Researcher: The target is the CRISPR-associated endoribonuclease Cas2 from Actinomycetes: MWSMVMFDVPTKTDVDRRNANRFRHFLVDEGFGRVQLSVYAQYYPNGARAVTVLKKIKQNLPPGGDVRILHITDKQWSTASRFSRTKAASIEEKPEVGVVF

The starting binder is a nanobody, numbered sequentially: QVQLQESGGGLVQPGGSLRLSCAASGFTDDDFISNWVRQAPEKGLEWVSAITLTSKKIYYKDSVKGRFTVSRDNAKNTLYLQMNSLKPEDAAQYYCAKSFFFSLSSIVYRGQGTQVTVSS

In silico complex, binder last:
Amino acid sequence: MWSMVMFDVPTKTDVDRRNANRFRHFLVDEGFGRVQLSVYAQYYPNGARAVTVLKKIKQNLPPGGDVRILHITDKQWSTASRFSRTKAASIEEKPEVGVVF
Amino acid sequence: QVQLQESGGGLVQPGGSLRLSCAASGFTDDDFISNWVRQAPEKGLEWVSAITLTSKKIYYKDSVKGRFTVSRDNAKNTLYLQMNSLKPEDAAQYYCAKSFFFSLSSIVYRGQGTQVTVSS
Repeated sequence: MWSMVMFDVPTKTDVDRRNANRFRHFLVDEGFGRVQLSVYAQYYPNGARAVTVLKKIKQNLPPGGDVRILHITDKQWSTASRFSRTKAASIEEKPEVGVVF
Repeated sequence: QVQLQESGGGLVQPGGSLRLSCAASGFTDDDFISNWVRQAPEKGLEWVSAITLTSKKIYYKDSVKGRFTVSRDNAKNTLYLQMNSLKPEDAAQYYCAKSFFFSLSSIVYRGQGTQVTVSS
């Protein structure tokens, strides 16, 4: 299972930019990888860990932001289409190590 | 200009230890996963270990668990790999790498590497 986090957060003021950076750092430290700008994803072997991470994201929401979270199956992820003008494109693979996030 | 410089490689006997360092410079953000990867002669690139920005999550390839320890010192912008109980199969060119995701294909920056040789 994949959790996909998509956000649109304020970046106009210095406080806004610090809050946005803090949220991105939180996602990376939880083991999310950046798929593209403002889109992060993490793989879980089972759904129990996804629930725990969802709770942590709720506790770390940036002020004034809009955050969407989608949980998708391995099949949905692996069959997603990717197009790129500048590079050959492939779907990001689940982690090479089967470690618990 | 971003730069990654590995050091600390060398020749060691089986069962010996080495500590690799990777000095990072020119980076203006910390949004990367920090990785150690390696390549033996006539082999493909192999992922070894990863660590997140504040060391909250740490990952190892199964064959190095318990022997290798990845760490980082953010004040010095330096990534480390402590390698203990080295085996002949650990001999390789070791690279530090920055990636956006947990895959070799997502590596954005990689250093020139440092050679680890284990005498048979």

Where does it sit?

Modeller: CDR1 and CDR2 meet the target helix carrying R24, H25 and D29, while CDR3 covers the target's strand residues W2, G33 and R34 and the loop around P95. All structures and binding outcomes here are computed, not measured.

Researcher: The first trial substitutes Y to P at position 59, F to W at 101 and V to E at 108. Does it bind less or more avidly?

Modeller: More avidly, by prediction, so it becomes the running best. In CDR3, E108 forms a salt bridge with target K87 where valine had no steady partner, and W101 additionally reaches target V35 and W77. P59 keeps tyrosine's partners. The pose also shifts, so no single substitution earns the credit.

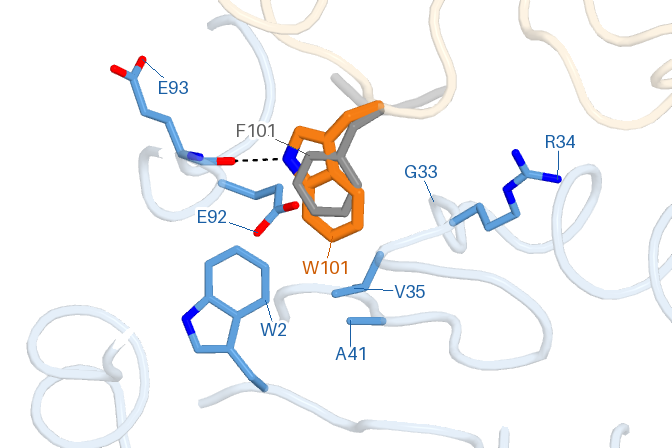
F to W at position 101, old side chain gray and new orange, with target W2, G33 and V35 in blue. Each close-up shows one of several predicted models, with close polar atoms joined by dashes; a bond that most other predictions lack is treated as absent in the text.

Researcher: Tell me if D to Q at position 31, I to Y at 33 and F to Q at 100 compromise binding.

Modeller: Yes, predicted binding is compromised, and no reliable pose emerges. Binder D31 pairs with target R24 and R34, F100 lies against that same R34, and I33 grazes target V28. Losing charge and packing around the arginines may be responsible.

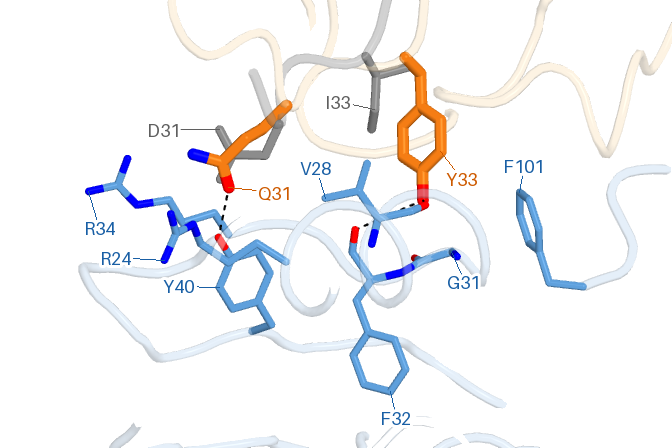
D to Q at position 31 and I to Y at 33, with target R24, V28 and R34.

Researcher: With L to Y at position 53 and F to Y at 102, is binding predicted to be stronger?

Modeller: Yes, it appears stronger, and both carry forward. Binder Y53 rests on target H25 as leucine did. Y102 keeps its contacts with target P95, E96, V99 and F101 but loses G31. These contacts don't explain the gain.

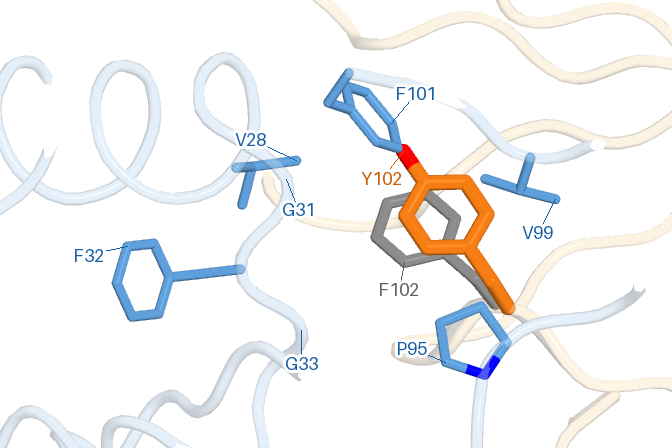
F to Y at position 102, with target P95, V99 and F101.

Researcher: Before I order D to N at position 30, does it hurt binding?

Modeller: No, it's predicted to be essentially neutral, and D30 stays. Both side chains hydrogen-bond to target H25, suggesting the charge is dispensable here.

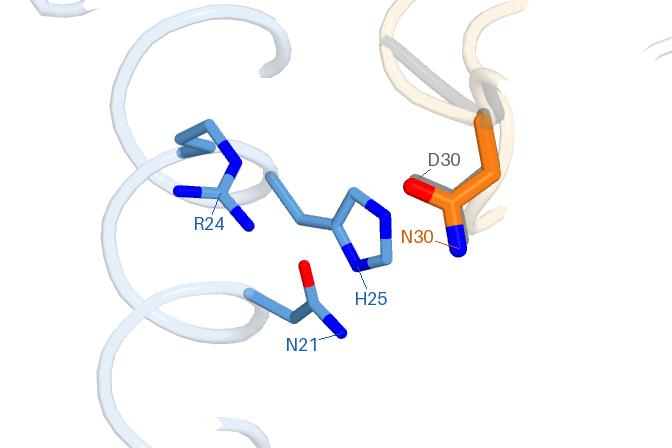
D to N at position 30, with target N21, R24 and H25.

Researcher: Are Y to F at position 53 and W to F at 101 bad news for binding?

Modeller: No, the prediction is good news, giving a new running best. Binder F53 still meets target H25. Binder F101 gives up target E92 and E93 for R34 and V35, and Y102 gains a hydrogen bond to target V28's backbone. The smaller ring may seat better, though neither substitution is isolated.

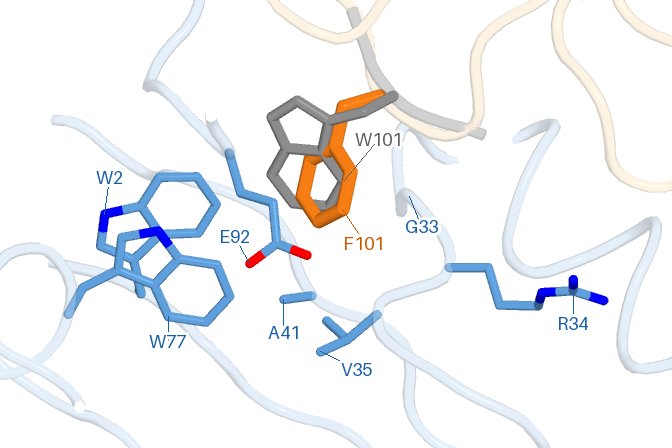
W to F at position 101, with target W2, G33, R34 and A41.

Researcher: Do T to M at position 52 and S to R at 105 make it bind less or more avidly?

Modeller: Far less avidly in the prediction, with no dependable pose. Binder T52 nestles against target V28 and hydrogen-bonds to D29, while S105 only brushes the target loop. Methionine cannot supply that hydroxyl, and either longer side chain might crowd the interface.

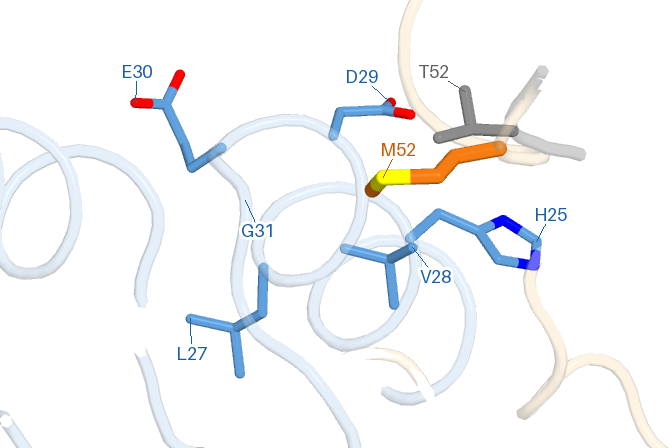
T to M at position 52, laid onto the earlier pose, with target V28 and D29.

Researcher: Tell me if T to H at position 54 and S to H at 103 compromise binding.

Modeller: Yes, modelled binding weakens. Binder H54 trades threonine's hydrogen bond with target D29 for one with H25. H103 reaches target P95 and V99, where serine made little contact. The lost bond may outweigh those additions.

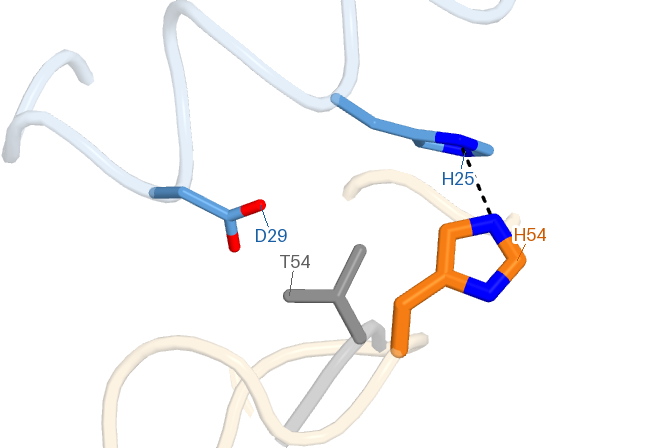
T to H at position 54, with target H25 and D29.

Researcher: Is stronger binding predicted for K to R at position 56 with F to V at 101?

Modeller: No, it appears weaker. Binder R56 touches target D29 just as lysine does, but V101 loses target W2, R34, V35 and A41. Valine is probably too short for this patch, although the substitutions come together.

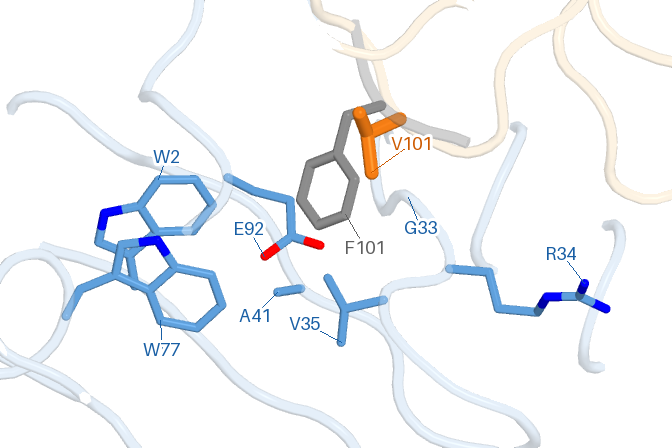
F to V at position 101, with target W2, G33 and A41.

Researcher: Before I order P to Y at position 59, does it hurt binding?

Modeller: No, it's predicted to help, so the starting tyrosine returns to the running best. Both residues contact target F101, but binder K57 and Y102 gain hydrogen bonds to the target backbone. Removing proline's constraint may let the binder settle better.

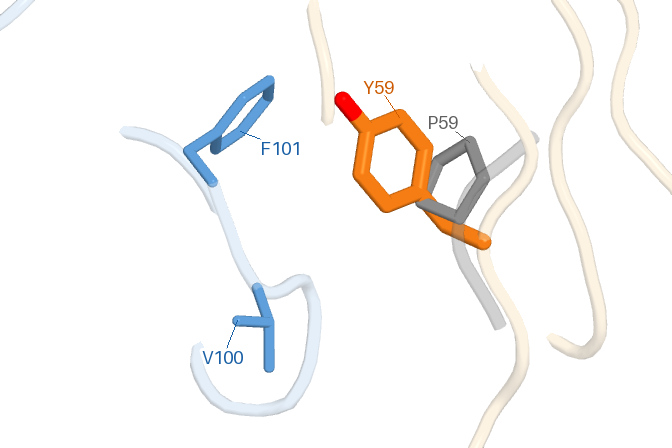
P to Y at position 59, with target V100 and F101.

Researcher: Are K to E at position 57 and F to W at 101 bad news?

Modeller: Yes, very bad news for predicted binding, and the pose becomes uncertain. Binder K57 hydrogen-bonds to target D29's backbone, in an acidic stretch that could repel glutamate. Tryptophan fits against the target strands in earlier designs, which points toward E57 without proving it.

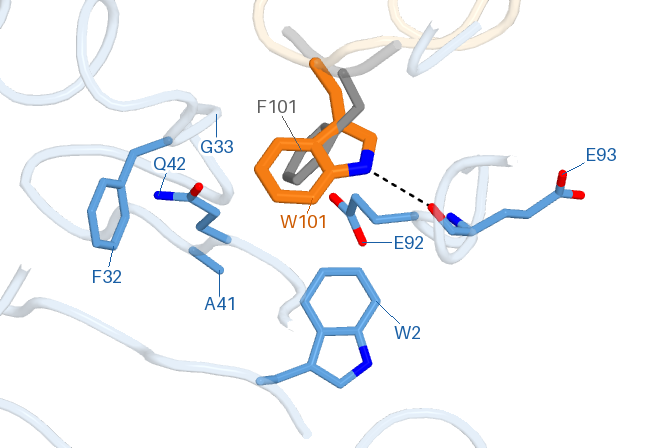
F to W at position 101, with target W2, G33 and E92.

Researcher: With S to N at position 103, does it bind less or more avidly?

Modeller: About equally avidly, as computed, so S103 stays. Asparagine keeps the contact with target E96 and adds hydrogen bonds to the backbone of E93 and K94. These may merely replace bonds to water.

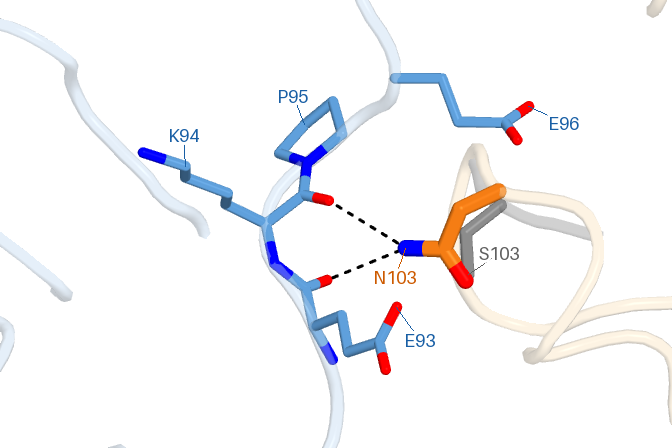
S to N at position 103, with target E93, K94 and E96.

Researcher: Tell me if D to H at position 31 compromises binding.

Modeller: Yes, predicted binding falls sharply. Aspartate's salt bridge to target R34 and hydrogen bond to Y40 give way to contacts with target N21, R24 and H25. A largely neutral ring apparently cannot replace the carboxylate.

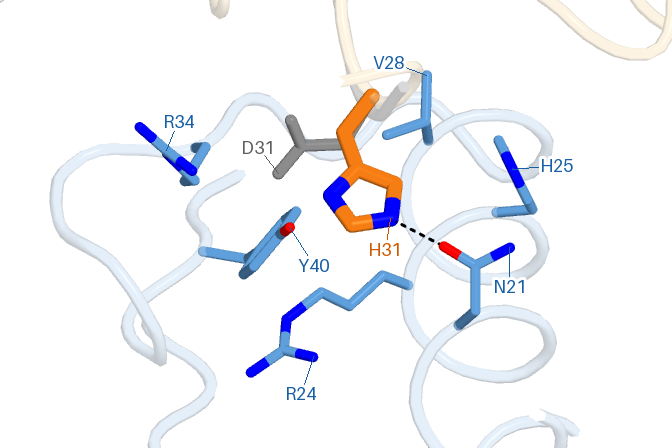
D to H at position 31, with target N21, R24, R34 and Y40.

Researcher: Is D to I at position 31 predicted to bind more strongly?

Modeller: No, it appears to bind more weakly. Isoleucine lies against target R24, H25 and R34 but makes neither of aspartate's polar links. Again, packing seems a poor exchange for charge pairing.

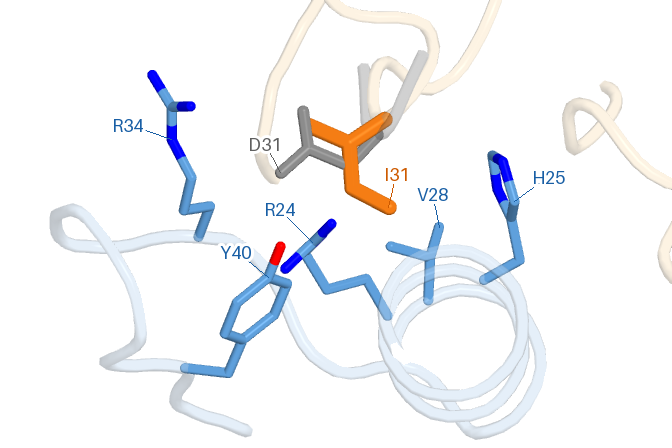
D to I at position 31, with target R24, R34 and Y40.

Researcher: Before I order F to S at position 101, does it hurt binding?

Modeller: Yes, modelled binding suffers. Phenylalanine spans target W2, G33, R34, A41 and E92, whereas serine only skims G33. As with valine, the patch is probably left underfilled.

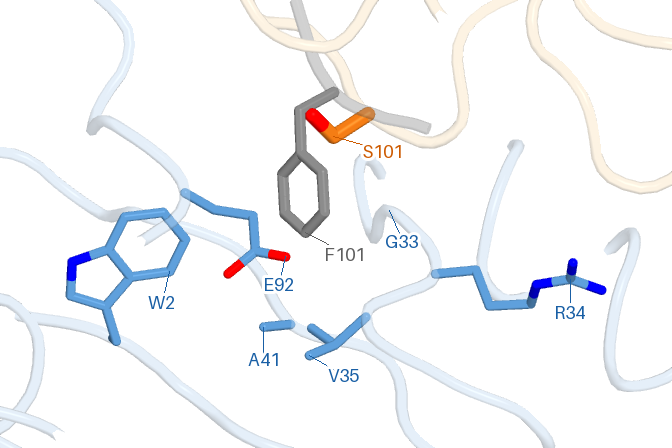
F to S at position 101, with target W2, G33 and A41.

Researcher: Is Y to W at position 59 bad news for binding?

Modeller: Yes, the predicted loss is large. Tryptophan still meets target F101, but CDR3 loses contacts, including Y102's backbone bond to target E96. The bulkier ring may nudge the binder out of register.

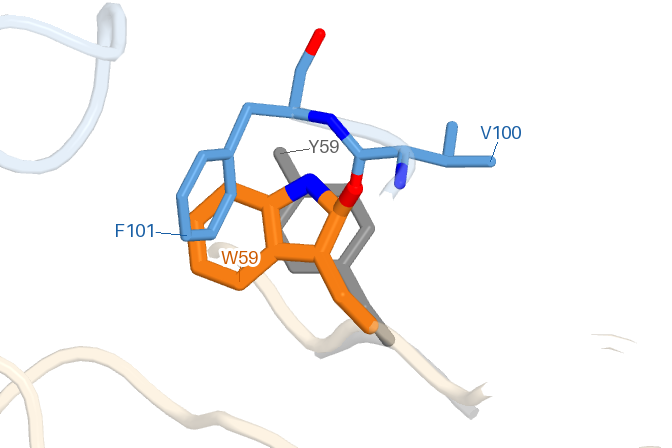
Y to W at position 59, with target V100 and F101.

Researcher: With D to N at position 30 and K to Y at 57, does it bind less or more avidly?

Modeller: Far less avidly, by prediction, with no trustworthy pose. Binder N30 alone was tolerated earlier beside target H25, so suspicion falls on replacing the flexible, positive lysine beside target D29.

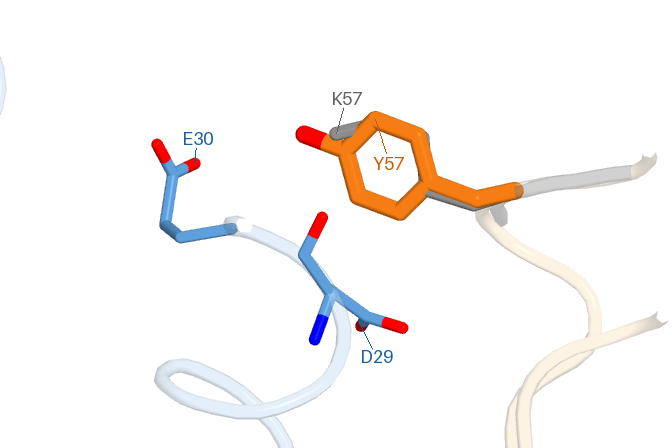
K to Y at position 57, laid onto the earlier pose, with target D29 and E30.

Researcher: Tell me if Y to F at position 59 compromises binding.

Modeller: Yes, weaker binding is expected. The ring still touches target F101, but binder F100 loses target G33 and binder Y102 loses target V99. The hydroxyl seems to matter, though its role isn't evident from the contacts.

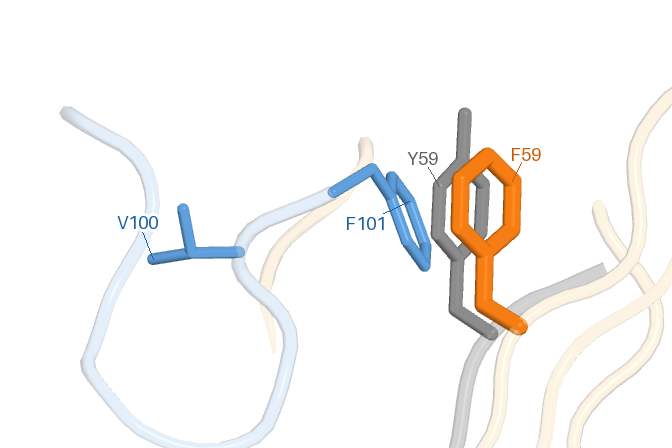
Y to F at position 59, with target V100 and F101.

Researcher: Which design is best overall?

Modeller: The one from the trial restoring Y59, predicted to bind far better than the start. It differs by L to F at position 53, F to Y at 102 and V to E at 108: QVQLQESGGGLVQPGGSLRLSCAASGFTDDDFISNWVRQAPEKGLEWVSAITFTSKKIYYKDSVKGRFTVSRDNAKNTLYLQMNSLKPEDAAQYYCAKSFFYSLSSIEYRGQGTQVTVSS

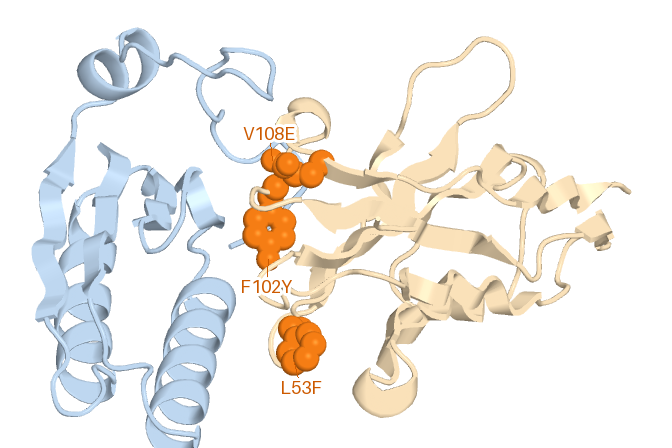
The final complex, target pale blue and binder pale orange, with side chains differing from the start as orange spheres.

Researcher: What does this target want from a binder?

Modeller: The predictions favor complementary charges around an aromatic centre. Binder D31 should face target R34 and Y40. Binder E108 opposite target K87, and K57 beside target D29, also look suitable, though their evidence comes from combined substitutions. The same caveat covers the small hydroxyl side chains of binder T52 and T54, which bond to target D29, and the ring of F53 on target H25.

They also favor phenylalanine at binder position 101 over the target strands, with tyrosines at 102 and 59 against the target's terminal loop. Avoid losing the acid at 31, shrinking 101, or putting proline, phenylalanine or tryptophan at 59, and be wary of replacing 52, 54 or 57. Extra contacts alone, as at 103, need not improve predicted binding.